Sequence edits in a minibinder against a LytTR-type domain

The target was an HTH LytTR-type domain-containing protein from Spirosomataceae.

Target sequence: MKRIDYPDESEIIYLKGVVNYTEFHLKNGRKQVSSSTLRKHHENHSHFLRVSKSHVLNPKYIKRIDSSGSCIVVELKTGNKVQVSRRRQEVLNSYLT

Starting binder sequence: SEELEKIKDLIVAQFLPGRKYTVDMDANGKITATADNGAKVTATLKGDKLTVEANGVTVIFEVSFKYDSDNDLEVLAVAPDVDVLREAVLAN

Co-folded model of the target and the binder:
């Protein structure tokens, strides 16, 4: 019997909060669900960037940041695009330099 | 049991978010959640397999339970088709 455990950090593209639960979005295209909160998982991956109420991004998978429109959008290396909340724009400052 | 309560919370959070609901839980690990719009989700836990059914769609989750660093029970779950099940619940 194989026991499920947390994914390796290198496999995580981003974390998504769904209510009080966390989805691990993995590079192999699979998702894993945890009953712990997004905040708790972000504490375990403190280098990840919380860009909205519901999204915490692994900076290794950020392809580009587009601030040309009405909101800031992060494009991930997988092609996914995540909108950044205005209150959290400053977490991207280290990536803009 | 604590594990069944955690599974109940998972099912409601994943499939009935923001809905008023009732839950029936039996001693054999069967959980039935019925939302205020009539949406119904049934889940049965046997070993490390959680079988979840809604509106004719069935998905089997692999699940694991562990205690986290705060000694709170956490459930981890993996399934290939969770979005299909969510759509089945919404189709009601």

All structures and binding effects described here were predicted, and none was measured.

Placing A13M and E74Y in the binder likely made it far poorer than the starting sequence, which served as the initial working design. Binder Ala13, in the first helix, had rested against target Tyr21, while Glu74, on the sixth strand, had hydrogen-bonded to target Tyr6, Ser34 and Ser36. The edited complex could not be modeled reliably. Losing those bonds may have mattered, but the two edits were not separated.

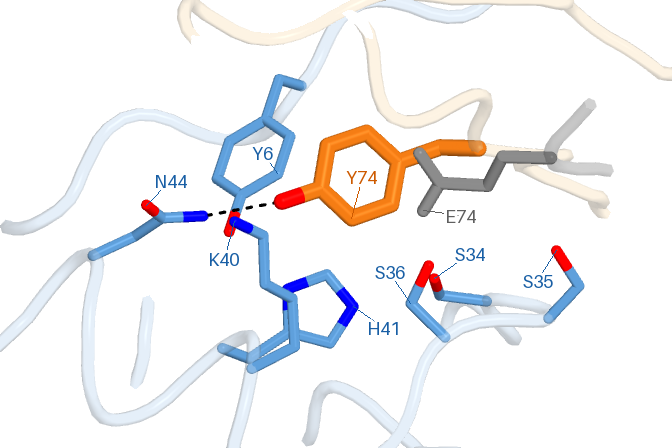
E74Y near target Tyr6, Ser34 and Ser36, with the old side chain in gray, the new one in orange and target residues in blue. Dashes in these pictures mark polar contacts in a single prediction; the description keeps to bonds found in a majority of the models.

The L76K design was predicted to be strongly affinity-reducing. Leu76, also on the sixth strand, had nestled among target Ile4, Asp5, Tyr6 and Ser34, and no dependable binding arrangement emerged with lysine. Burying a charge beside Ile4 and the Tyr6 ring was probably costly.

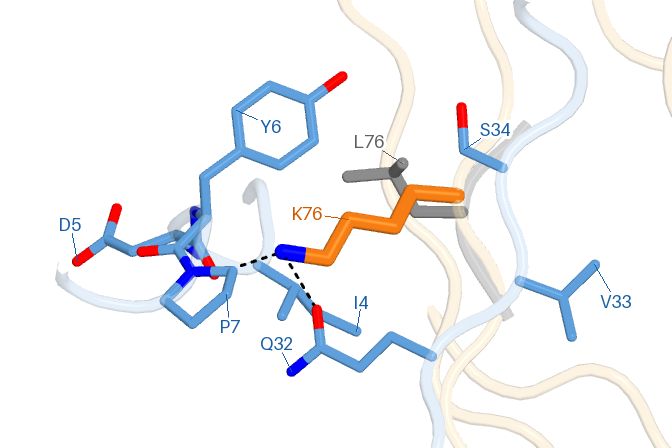
L76K with target Ile4, Asp5, Tyr6 and Ser34.

In the computational screen, L76Y was predicted to weaken binding greatly, and the binder's placement was again uncertain. Tyrosine is uncharged but brings a rigid ring and a hydroxyl. Together with the lysine result, this suggested a site suited to a compact, nonpolar side chain.

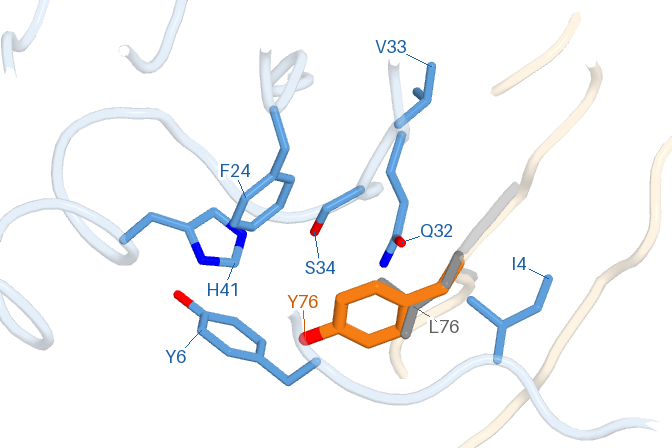
L76Y among target Ile4, Tyr6, Gln32 and Ser34.

The modeled complex suggested that D9E with K66S loosened binding relative to the working design. Binder position 9 only grazed target Tyr21 with either residue. On the fifth strand, Lys66 had formed a salt bridge with target Asp5 and lain against Tyr6, whereas serine contacted Arg3 and Ile4 instead. Binder Ser64 also lost its hydrogen bond to the target Ile4 backbone. A poorer hold on the target's N-terminal loop was a plausible cause, though neither edit was tested alone.

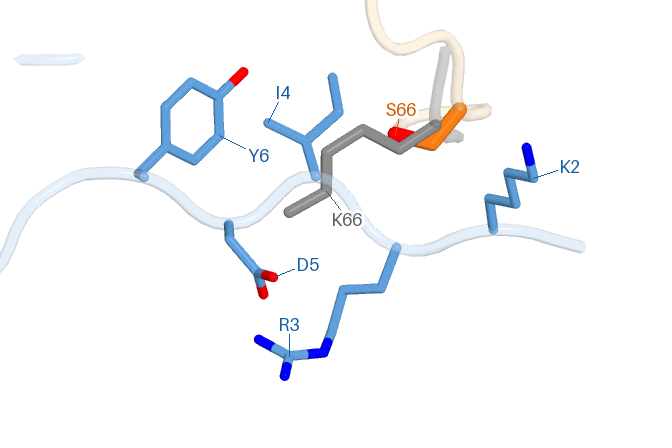
K66S beside target Arg3, Ile4, Asp5 and Tyr6.

With D48E and E74A, the binder was likely poorer than the working design. The longer Glu48, in a loop, exchanged a contact with target Met1 for a salt bridge with Arg3, and binder Asp72 gained one with target Lys40. Ala74, however, could make none of glutamate's side-chain hydrogen bonds and only brushed target Tyr6, Ser35 and Ser36. The new charge pairs apparently did not compensate.

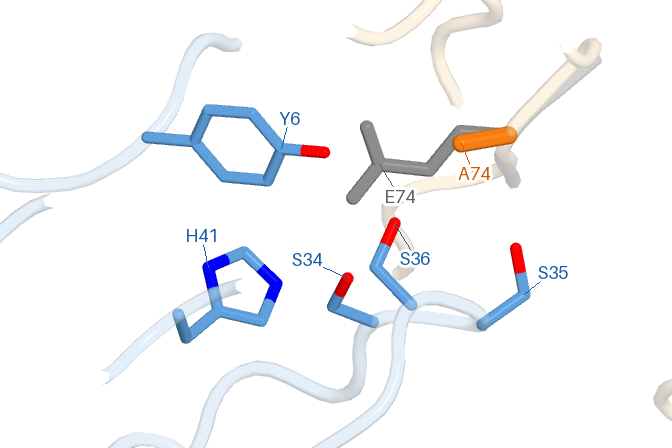
E74A facing target Tyr6, Ser34, Ser35 and Ser36.

The design carrying F65L and R86T was classified by prediction as sharply affinity-reducing. The backbone of binder Phe65 had hydrogen-bonded to target Arg3, and Arg86, in the second helix, had paired with target Glu23 while lying near the like-charged Lys31. No reliable complex was obtained. Leucine can make the same backbone bond and threonine cannot form the salt bridge, but the contacts did not establish which edit was responsible.

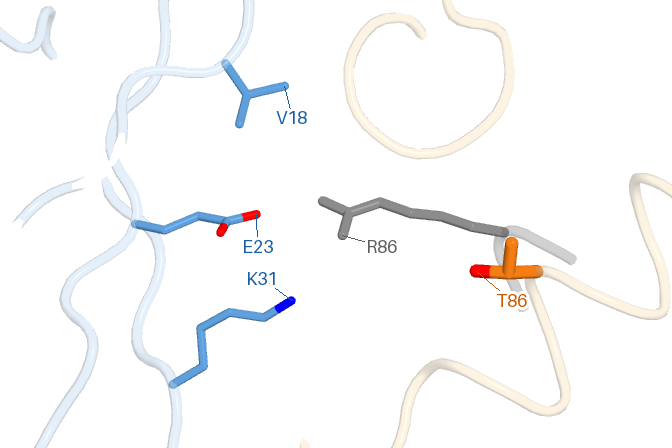
R86T near target Val18, Glu23 and Lys31.

E74W was predicted to weaken binding severely, leaving no trustworthy model of the complex. As a single edit, it showed that the predictions depended on Glu74. A bulky indole presumably could not replace a carboxylate that accepted hydrogen bonds from the clustered hydroxyls of target Tyr6, Ser34 and Ser36.

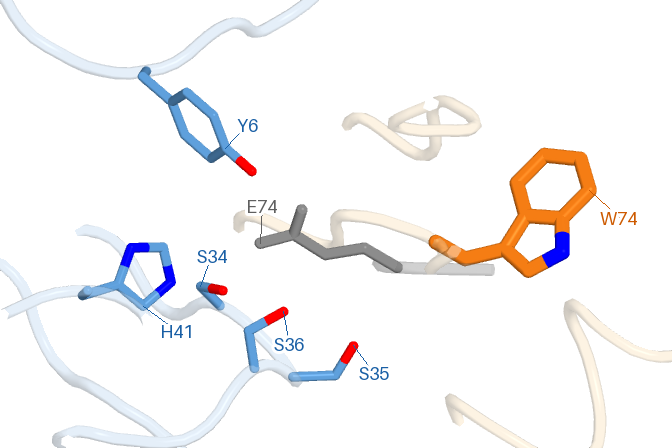
E74W overlaid on the earlier design's pose, with target Tyr6, Ser34, Ser36 and His41.

Modeling suggested that E62S with V63Q greatly loosened binding, and the binder's position could not be resolved. On the fifth strand, Glu62 had lain against target Ile4, which Val63 had scarcely reached. So small a footprint explained little, although replacing a strand-favoring valine with polar glutamine might have disturbed the binder's own sheet.

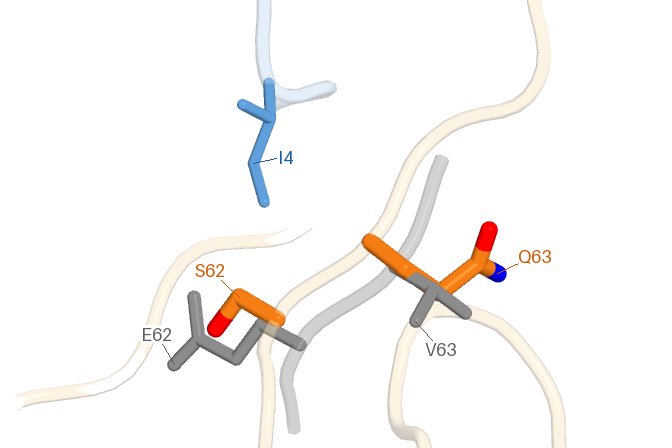
E62S and V63Q beside target Ile4.

Introducing A13N and Q14M likely gave a better binder than the working design. In the first helix, Asn13 kept the contact with target Tyr21 and added Val19. Met14 settled against target Tyr21 and Val33, which glutamine had only skimmed. Binder Leu10 lost a backbone hydrogen bond to Tyr21 but reached target Ser35, and Asp72 paired with target Lys40. Fuller coverage of a largely nonpolar patch could explain the gain, which belonged to the pair. Both edits entered the working design.

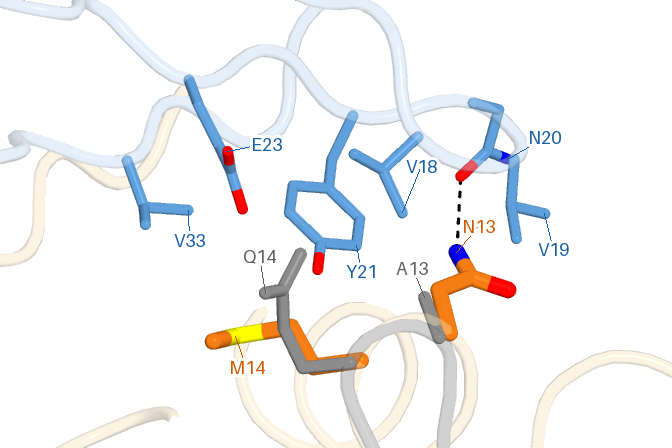
A13N and Q14M with target Val19, Tyr21 and Val33.

The D70N design was predicted to be roughly affinity-neutral and was not retained. Removing the charge from this binder loop ended its salt bridge with target Lys40, and binder Arg86 also lost its pairing with target Glu23. Binder Asp68 and Asp72 still engaged Lys40, which may have made Asp70 dispensable.

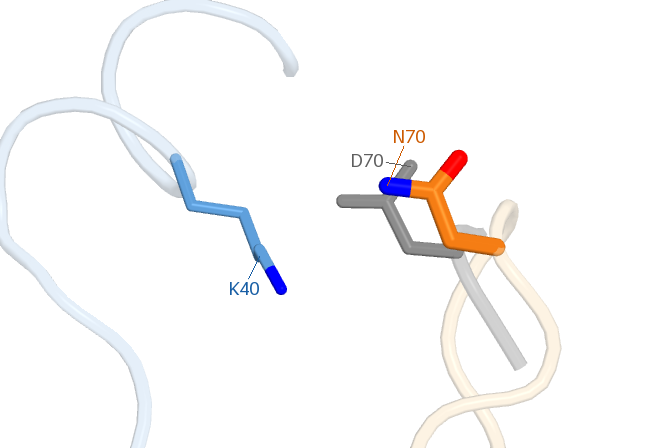
D70N near target Lys40.

In the screen, K6M with E74G was predicted to weaken binding substantially, and no credible complex resulted. Binder Lys6, in the first helix, had made only marginal contact with target Ser35, whereas Glu74 had hydrogen-bonded to target Tyr6, Ser34 and His41. Glycine offers no side chain and is often unfavorable in strands, making it the likelier cause, though K6M could have contributed.

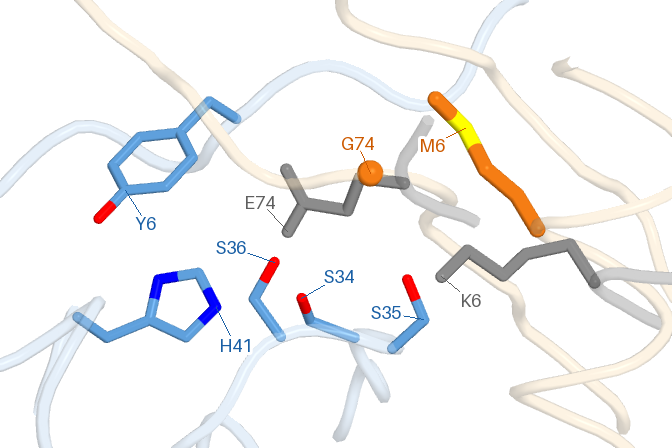
E74G and K6M, shown with target Tyr6, Ser34, Ser35 and His41.

The modeled complex suggested that D70E left binding about unchanged, so the working design kept Asp70. The longer glutamate preserved the salt bridge with target Lys40 and added one with Arg39, but it also approached the like-charged target Glu43. These effects may have canceled, or, as asparagine had also suggested, the position may simply have contributed little.

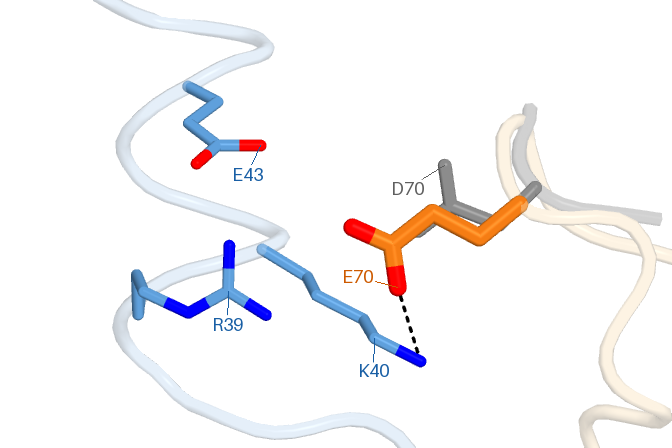
D70E with target Arg39, Lys40 and Glu43.

The binder bearing K66E and V75A was likely much poorer than the working design. Reversing the charge at position 66 removed the salt bridge with target Asp5 and the contact with Tyr6. Glu66 hydrogen-bonded to the target Ile4 backbone instead, while binder Ser64 lost that bond. Ala75 kept the backbone hydrogen bonds to target Ser35 but lost valine's packing against it. As in the K66S design, losing the lysine coincided with weaker predicted binding, although a second edit again clouded the attribution.

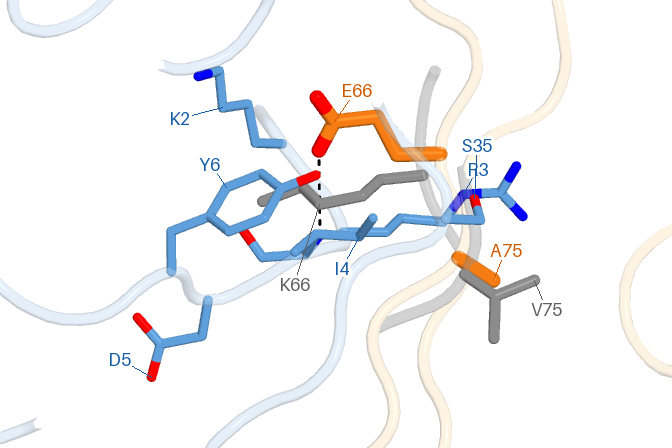
K66E and V75A with target Ile4, Asp5, Tyr6 and Ser35.

The V82M design was predicted to be affinity-enhancing and became the working design. Val82, in the second helix, had made no consistent contact with the target, whereas the longer methionine just reached target Lys31 and Val33. It may have extended the nonpolar interface, but these light contacts did not fully explain the gain, particularly as binder Leu10 lost contact with target Val33 and Arg86 lost its bridge to target Glu23.

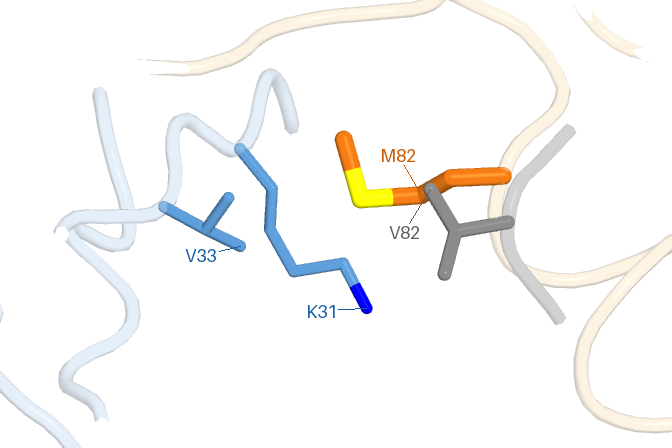
V82M near target Lys31 and Val33.

V78A with V89A was predicted to strengthen binding, and both edits were carried forward. On the sixth strand, Val78 had contacted target Ile4, whereas alanine lay against Gln32. Binder position 89, in the second helix, had no lasting target contact before or after. Smaller side chains may have let the binder seat more closely, but the contacts gave no clear explanation, and neither edit could be credited alone.

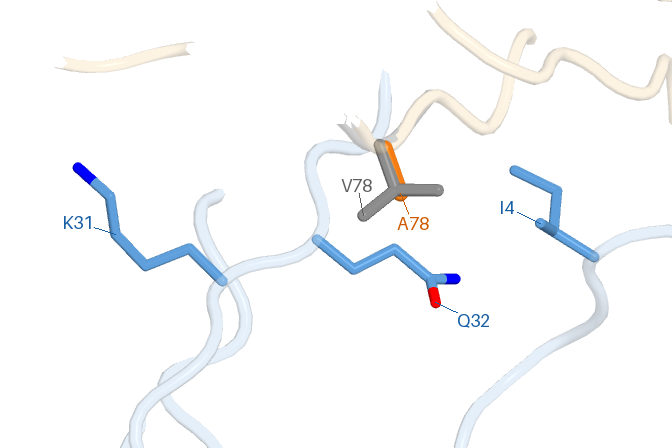
V78A with target Ile4, Lys31 and Gln32.

Modeling suggested that E74H with V75N loosened binding drastically, with no reliable placement of the binder, and neither edit was kept. Glu74 had hydrogen-bonded to target Tyr6, Ser34, Ser36 and His41, and the Val75 backbone to target Ser35. Histidine probably could not reproduce the carboxylate's network, and asparagine, which favors strands less than valine, may have unsettled the backbone pairing.

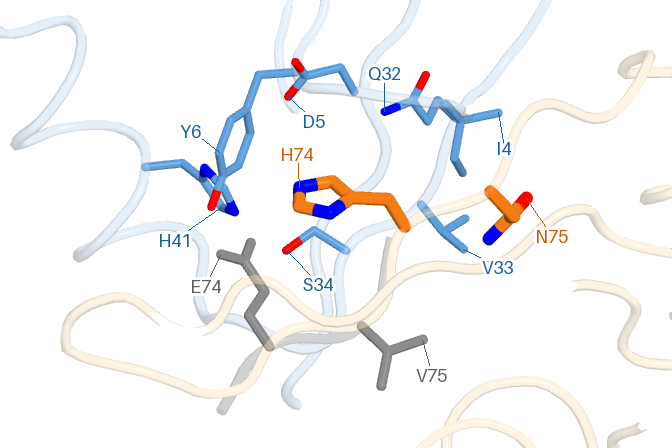
E74H and V75N overlaid on the earlier design's pose, with target Tyr6, Val33, Ser34 and His41.

The best design overall combined A13N, Q14M, V78A, V82M and V89A. It was predicted to bind far better than the starting sequence, and its interface was modeled with confidence.

Final binder sequence: SEELEKIKDLIVNMFLPGRKYTVDMDANGKITATADNGAKVTATLKGDKLTVEANGVTVIFEVSFKYDSDNDLEVLAAAPDMDVLREAALAN

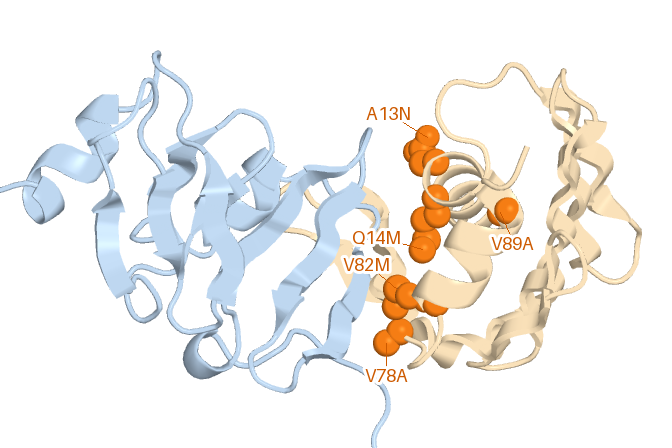
The final complex, with the target in pale blue, the binder in pale orange and side chains that differ from the start as orange spheres.

The predictions favored a binder whose sixth strand paired, through the backbones of Val75 and Ala77, with target Ser35 and Val33. That strand needed the carboxylate of Glu74 for target Tyr6, Ser34, Ser36 and His41, and the compact, nonpolar Leu76 beside target Ile4 and Tyr6. On the adjacent strand, the predictions supported keeping Lys66 opposite target Asp5 and Ser64 against the target Ile4 backbone. Gains came from Asn13 and Met14 together over target Val19, Tyr21 and Val33, from Met82 near target Lys31, and from alanines at binder positions 78 and 89 as a pair. Acidic binder residues faced target Lys40 and Lys31, although the charge at position 70 appeared optional. The predictions argued against replacing Glu74 with either small or aromatic residues, placing a charge or an aromatic ring at position 76 and, less conclusively, removing the positive charge at position 66 or exchanging the valines at 63 and 75 for polar residues.